# Mutations in a nanobody designed against YtkD

The starting design was a 122-residue nanobody (VHH) modelled against the nucleoside triphosphatase YtkD from Mammaliicoccus. All structures and binding effects were computed, not measured.

Target sequence: MRYKDPYGLNVDLEYKERDDVQKAKHVLGIPIYKENYVLTHHKIRGIEFPGGKVEYNETNKEAIERELYEETGAIAKEITFIASYIVHDEIPFDKDVYFIEIDSIEEKDEYYETYGPIIVKNIDDVMEQKKSFLLKDKAILKCVERVNKLGFLK

Starting nanobody sequence: QVQLQESGGGSVQAGGSLKLSCAASGRTYRIALTGWFRQAPGQDREFVATIDAGGATNYADSVKGRFTISRDNAKNTGYLQMNSLKPEDTAVYYCAAARPYSDDFDDDFAYWGQGTQVTVSS

Predicted complex (target, then binder):
Amino acid sequence: MRYKDPYGLNVDLEYKERDDVQKAKHVLGIPIYKENYVLTHHKIRGIEFPGGKVEYNETNKEAIERELYEETGAIAKEITFIASYIVHDEIPFDKDVYFIEIDSIEEKDEYYETYGPIIVKNIDDVMEQKKSFLLKDKAILKCVERVNKLGFLK
Amino acid sequence: QVQLQESGGGSVQAGGSLKLSCAASGRTYRIALTGWFRQAPGQDREFVATIDAGGATNYADSVKGRFTISRDNAKNTGYLQMNSLKPEDTAVYYCAAARPYSDDFDDDFAYWGQGTQVTVSS
């Protein structure tokens, strides 16, 4: 799927099979716990899905599992690769997207870059003025639609 | 491709107010998030506030309730209203702007102004 974002950048979004190659430099998770989305409240950006940059010495699945725990205290039961996208800026930006089934959520003493987890039934339950620009991103919202179409939410 | 210019800095006594401005020029339609950071001598740069294109805001705990970030889309200008200023608010204040896909602090803010000095006297 190819489109131009509201900022004039070309985006290529590709739906992936679970065993497809996972080499993007950034990762994002769509975590589900008891039929609710598990979001995070980033201190600078607002309410969004957990994610971030892949560090050296880890796989992309290890990266999203780490980011999920750091930002929300959530512990994954299963992590499934579902999509990848690239934003064609002067330096291309790419992201691998995962559906995450959550086993449990630990209450942590500190979440560092975030205020911790935000649990919602629907994305639209988040106040518009608290949504990160990432939570309004078309590629990310298309990935949420894929999670729904694959029947992960029921 | 985006240039940011701060103004409105200066000296004020504790309890006073200042309003900073950040004028943006160039490819301003590529800005998802505008923010203010500050740096006191010998300290790391510290987040102050952000506002996105849709008006969503975030504040550091140290300034919440005292500072208000806003924007004027017609003028491509952001503002930081700073009230109840304290000596610890003394710093160089930087305007910064993030790309629409940024998800990492080191890469989040691609564009920075030169800074404006704020000095708060006891």

Numbering runs sequentially along each chain, without an antibody scheme. The binder's CDR1 lay against target Tyr7 and Phe133, while CDR2 reached target Ile44, Gln129 and Lys136. CDR3 placed Tyr101 among target Leu9, Val87 and Phe93 and formed salt bridges with target Arg45, Lys53, Asp89 and Lys95. Each design was made from, and compared with, the best so far, called the template.

## 1. Positions 101 and 108

The binder received phenylalanine in place of Tyr101 and lysine in place of Asp108, both in CDR3. Besides its hydrophobic contacts, Tyr101 had hydrogen-bonded to target Asp89, and Asp108 had paired with target Arg45. Together, the mutations were predicted to impair binding.

The pose shifted, Phe101 retained only target Val87 and Phe93, and Lys108 found no stable partner. Either the missing hydroxyl or the reversed charge could have been responsible.

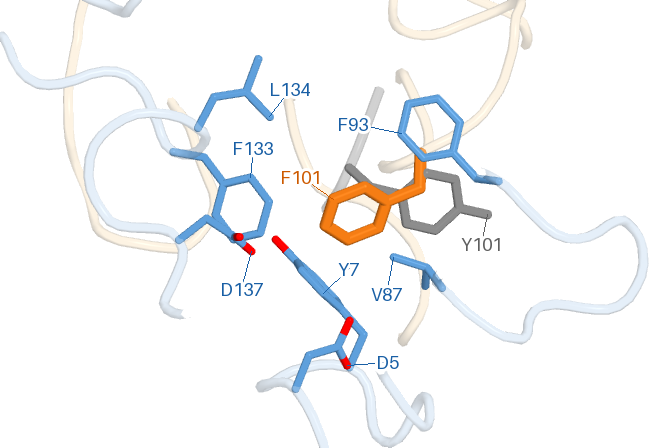
Phenylalanine (new, orange) in place of Tyr101 (old, gray), with target residues including Val87 and Phe93 in blue. In every panel, a dashed line is a polar contact in that particular model; only those that persist from model to model count as bonds in the text.

## 2. Position 102

Threonine was put in place of CDR3 Ser102, which had grazed target Arg45, Phe133 and Leu134. Predicted binding rose, and this design became the template.

Thr102 only brushed target His26 and Phe93. However, binder Tyr101 switched its hydrogen bond from target Asp89 to Asp5, and binder Arg30 and Ala32 engaged target Tyr7. The branched side chain may have acted indirectly, by shaping the loop.

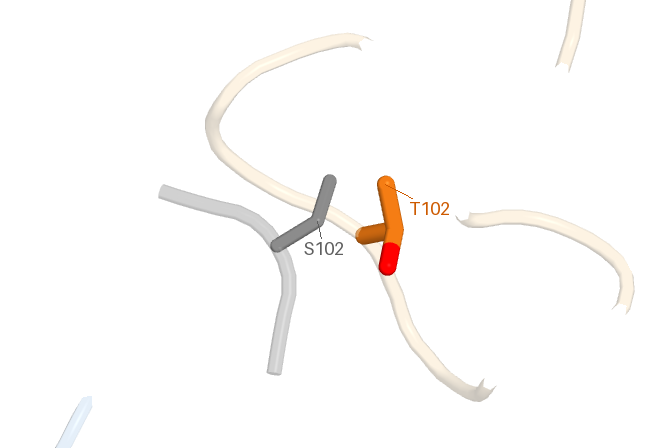
Threonine in place of Ser102, with no target residue near enough to draw.

## 3. Positions 98 and 105

CDR3 received methionine in place of Ala98, which had no lasting target contact, and tyrosine in place of Phe105, which had skimmed target Arg45 and Glu113. The pair was predicted to be beneficial, and both were carried forward.

Met98 packed against target Arg45 and Phe133, while Tyr105 made no persistent contact. The longer, flexible methionine plausibly filled a gap, although neither mutation was tried alone.

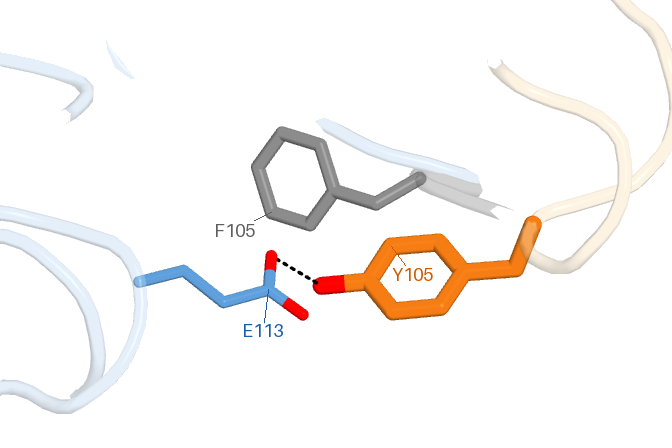
Tyrosine in place of Phe105 near target Glu113, with the old binder superposed on the new pose.

## 4. Position 32, serine

Serine was introduced in place of CDR1 Ala32, which had rested against target Tyr7 and Phe133. Carrying it, the binder was greatly impaired in predicted binding.

Ser32 touched the same rings, but binder Arg30 no longer packed against target Tyr7. A hydroxyl may have been costly to bury in this aromatic setting.

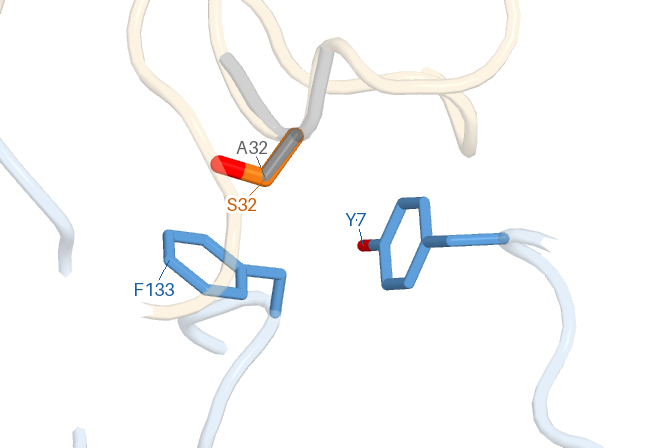
Serine in place of Ala32, beside target Tyr7 and Phe133.

## 5. Position 103

This design had isoleucine in place of CDR3 Asp103, whose backbone had hydrogen-bonded to target Lys53. The mutation was predicted to be roughly neutral and was not retained.

Ile103 lay against target Ile91 and Phe93, and binder Tyr105 reached target Lys53. New hydrophobic contact apparently offset the lost polar one.

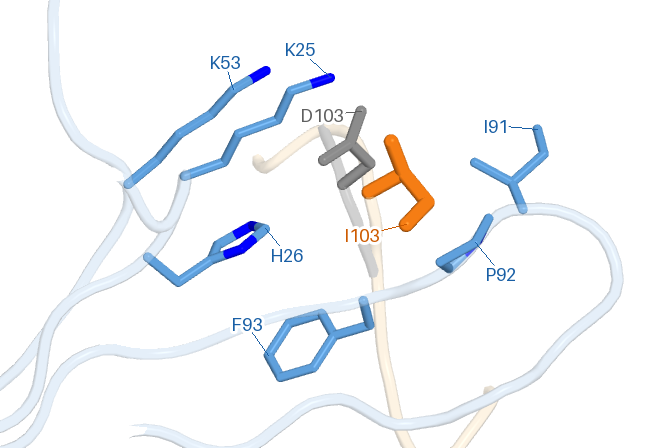
Isoleucine in place of Asp103, with target His26, Lys53, Ile91 and Phe93.

## 6. Position 101

Lysine was put in place of Tyr101, which in this template hydrogen-bonded to target Asp5 and Asp137 and packed against target Leu9, Val87 and Phe93. The mutation was predicted to weaken binding.

Lys101 kept Val87 and Phe93 but lost Leu9 and the hydrogen bonds. Despite the nearby acids, a positive charge seemed a poor substitute for a ring bearing a hydroxyl.

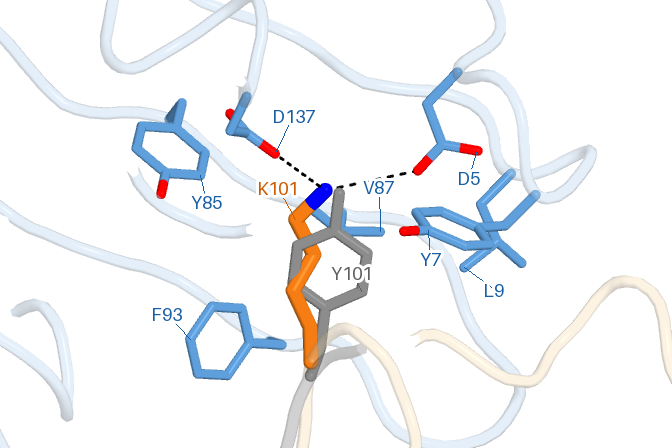
Lysine in place of Tyr101, with target Asp5, Leu9, Val87, Phe93 and Asp137.

## 7. Position 58

The binder received isoleucine in place of CDR2 Asn58, which had packed against target Ile44 and hydrogen-bonded to its backbone. Predicted binding dropped sharply.

Ile58 touched target Ile44 and Arg45, but its side chain could not hydrogen-bond. The backbone link between binder Thr57 and target Gln129 also disappeared. The exposed backbone of this target loop probably needed a well-placed polar partner.

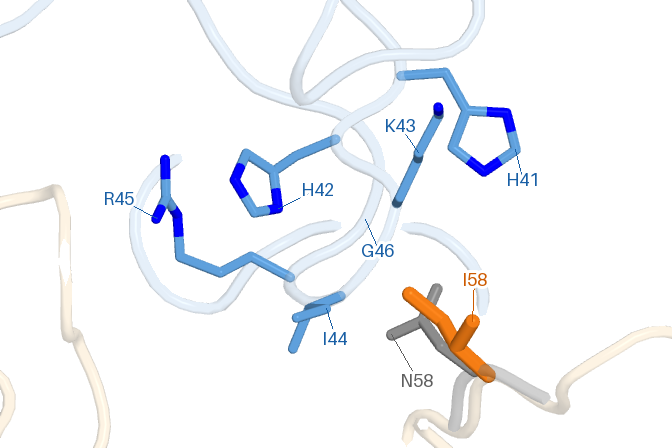
Isoleucine in place of Asn58, along the target segment from His41 to Gly46.

## 8. Position 32, valine

Valine was tried in place of Ala32, against target Tyr7 and Phe133. It was predicted to be detrimental.

Val32 retained both contacts, but binder Arg30 lost its packing against target Tyr7, and binder Leu33 and Met98 left target Arg45. Taken with the serine result, this suggested a tight site that accepted neither added bulk nor polarity.

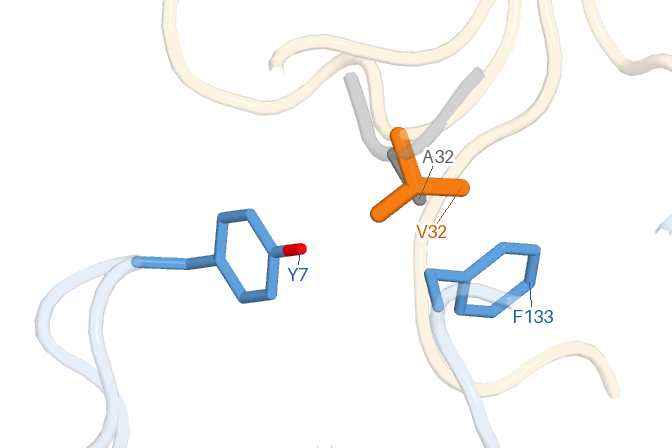
Valine in place of Ala32, beside target Tyr7 and Phe133.

## 9. Positions 33 and 55

This design combined glutamate in place of CDR1 Leu33 with phenylalanine in place of CDR2 Gly55. Leu33 had lain against target Ile44 and Arg45, whereas Gly55 had no consistent contact. Predicted binding was severely impaired.

No reliable pose emerged. Burying a charge or losing glycine's backbone freedom might each have contributed.

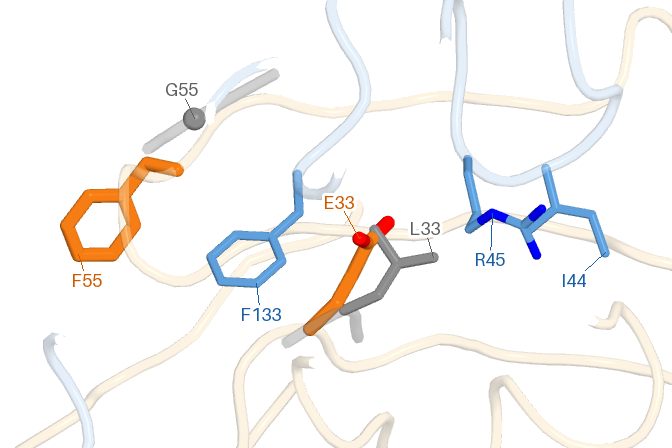
Glutamate in place of Leu33 and phenylalanine in place of Gly55, with target Ile44, Arg45 and Phe133.

## 10. Positions 33 and 101

Histidine in place of Leu33 was paired with arginine in place of Tyr101, altering the residues that met target Ile44 and Arg45 and the target patch around Val87. The combination was predicted to be highly detrimental.

The binder could not be placed with confidence. Both mutations made hydrophobic contact sites more polar, but their effects could not be separated.

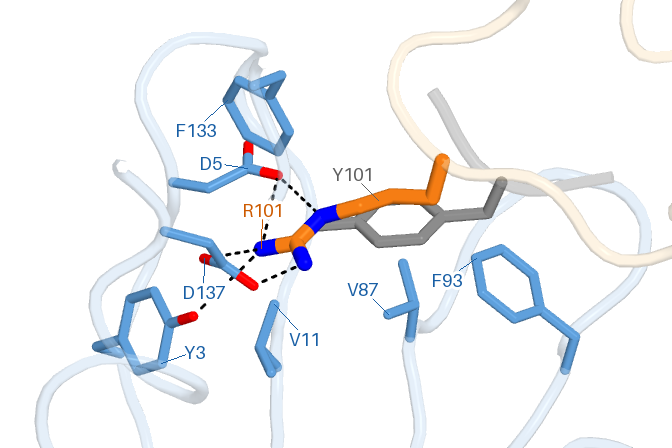
Arginine in place of Tyr101, with target Asp5, Val87, Phe93 and Asp137.

## 11. Position 99

Isoleucine was introduced in place of CDR3 Arg99, which in this template only grazed target Phe133. The mutation reduced predicted binding.

Ile99 had no regular target partner. Binder Arg30 lost its hydrogen bond to the target Tyr7 backbone, and target His26 bonded to binder Asp103 instead of Thr102. Arginine may have supported the loops, or complemented target Asp89 as it had in the starting design.

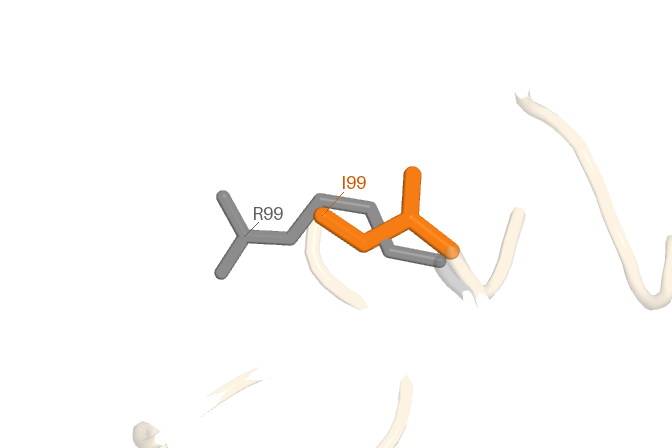
Isoleucine in place of Arg99, with no target residue near enough to draw.

## 12. Position 100

The binder received tyrosine in place of CDR3 Pro100, which had rested on target Tyr7. Predicted binding fell steeply.

Tyr100 hydrogen-bonded to target Tyr7 and packed against it and Phe133, and binder Arg99 paired with target Asp89. However, binder Arg30 lost its hold on target Tyr7 and Leu9. The large ring may have displaced Arg30, and removing proline may have loosened the loop.

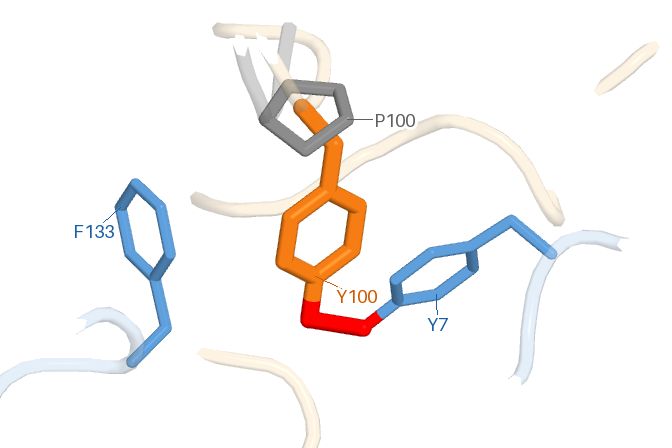
Tyrosine in place of Pro100, beside target Tyr7 and Phe133.

## 13. Positions 33 and 104

This design had serine in place of Leu33, next to target Ile44 and Arg45, and glycine in place of CDR3 Asp104, which had brushed target Lys53. The pair was expected to be strongly unfavorable for binding.

Again, no dependable pose was obtained. Every polar replacement of Leu33 had ended this way, suggesting a need for hydrophobic bulk, though each came with a second mutation.

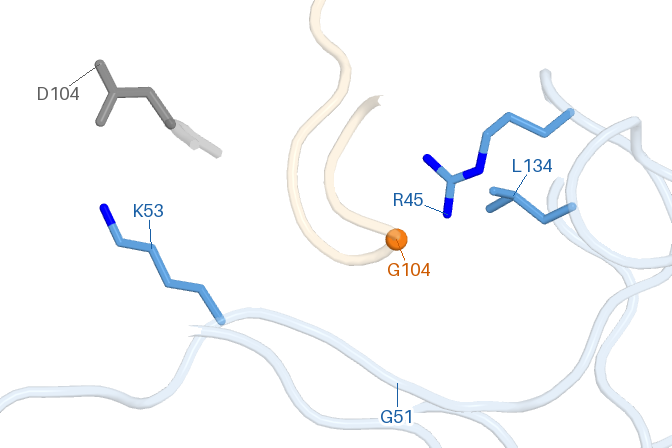
Glycine in place of Asp104 near target Arg45 and Lys53, with the variant superposed on the earlier pose.

## 14. Positions 29 and 31

Threonine was put in place of both Tyr29 and Ile31, CDR1 residues in marginal contact with target Tyr7. Carrying both, the binder was impaired in predicted binding.

The threonines remained marginal, but binder Met98 left target Arg45, and binder Asp107 approached the like-charged target Glu113. The effect was probably indirect.

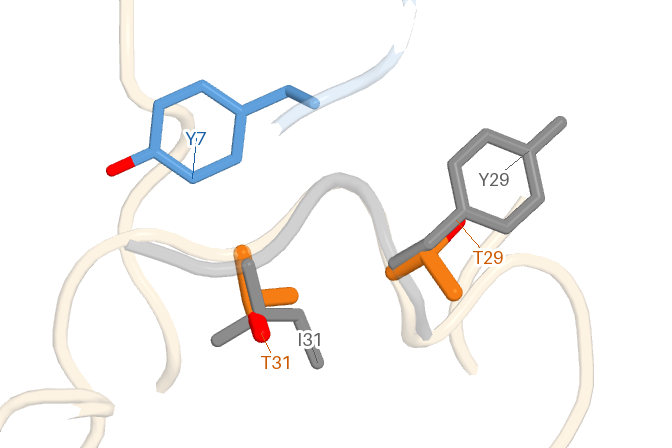
Threonine in place of Tyr29 and Ile31, near target Tyr7.

## 15. Positions 29 and 52

Tryptophan in place of Tyr29, at the edge of target Tyr7, was combined with glutamate in place of CDR2 Asp52, the salt-bridge partner of target Lys136. The combination was predicted to be very detrimental.

Trp29 remained peripheral, while Glu52 kept the salt bridge and added packing against target Phe133. These contacts did not explain the loss.

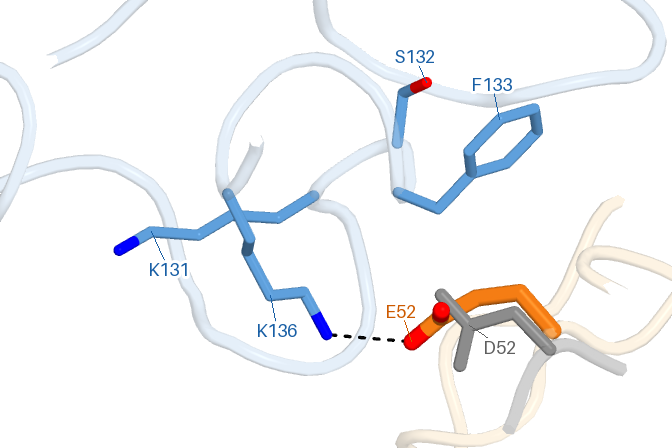
Glutamate in place of Asp52, near target Phe133 and Lys136.

## 16. Positions 57 and 58

CDR2 received glycine in place of Thr57 and arginine in place of Asn58, which had hydrogen-bonded to the backbones of target Gln129 and Ile44, respectively. The mutations were predicted to weaken binding.

Arg58 bonded to the backbones of target Arg45, Gln129, Lys130 and Lys131 but left Ile44, and Gly57 held no contact. The new bonds apparently did not compensate for the original ones or for glycine's added flexibility.

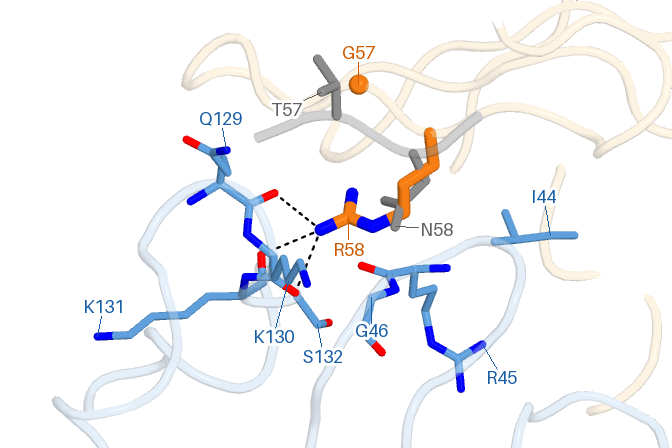
Glycine in place of Thr57 and arginine in place of Asn58, with target Ile44, Arg45 and Gln129 to Lys131.

## 17. Position 57

Histidine was introduced in place of Thr57, the backbone partner of target Gln129. Predicted binding rose, and the mutation was kept.

His57 preserved the backbone bond and also packed against Gln129. Binder Asp61 gained a hydrogen bond to target Tyr115, and binder Asp103 took over target His26 from Thr102. The ring probably added contact without disturbing the backbone pairing.

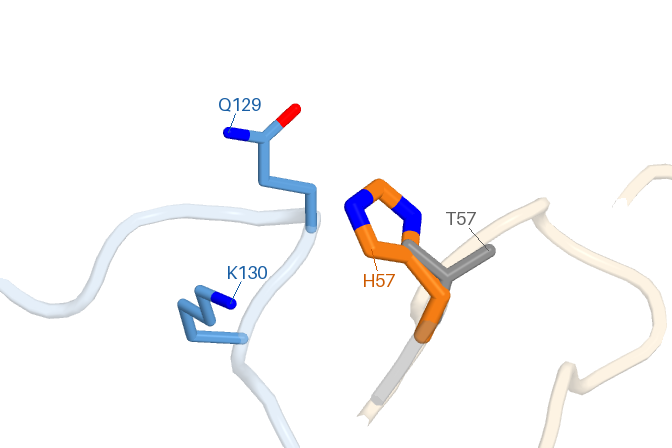
Histidine in place of Thr57, beside target Gln129 and Lys130.

## The final design and the target's preferences

Design 17 was the best overall, carrying His57, Met98, Thr102 and Tyr105. Its interface was confidently modelled, and its predicted binding far exceeded that of the starting design.

Final nanobody sequence: QVQLQESGGGSVQAGGSLKLSCAASGRTYRIALTGWFRQAPGQDREFVATIDAGGAHNYADSVKGRFTISRDNAKNTGYLQMNSLKPEDTAVYYCAAMRPYTDDYDDDFAYWGQGTQVTVSS

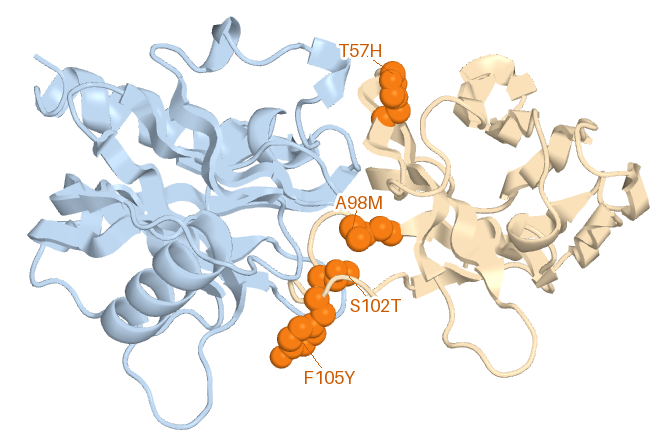
The final complex, with the target pale blue, the binder pale orange and the mutated side chains as orange spheres.

The predictions favored compact binder residues, Ala32 and Pro100, against target Tyr7, leaving room for binder Arg30. Beside target Arg45 and Phe133 they favored hydrophobic Leu33 and Met98, although neither position was varied alone. Binder Tyr101 suited the target's Leu9, Val87 and Phe93 patch with its acidic rim, supported by Arg99 and Thr102, while position 103 accepted aspartate or isoleucine. In CDR2, the favored arrangement paired Asn58 with the target Ile44 backbone, His57 with target Gln129, and Asp52 with target Lys136.

The predictions argued against enlarging positions 32 or 100, placing a positive charge at 101 and, more tentatively, making 33 polar. They also disfavored gaining new contacts at the expense of the hydrogen bonds that binder residues 30, 57 and 58 made to the target's backbone.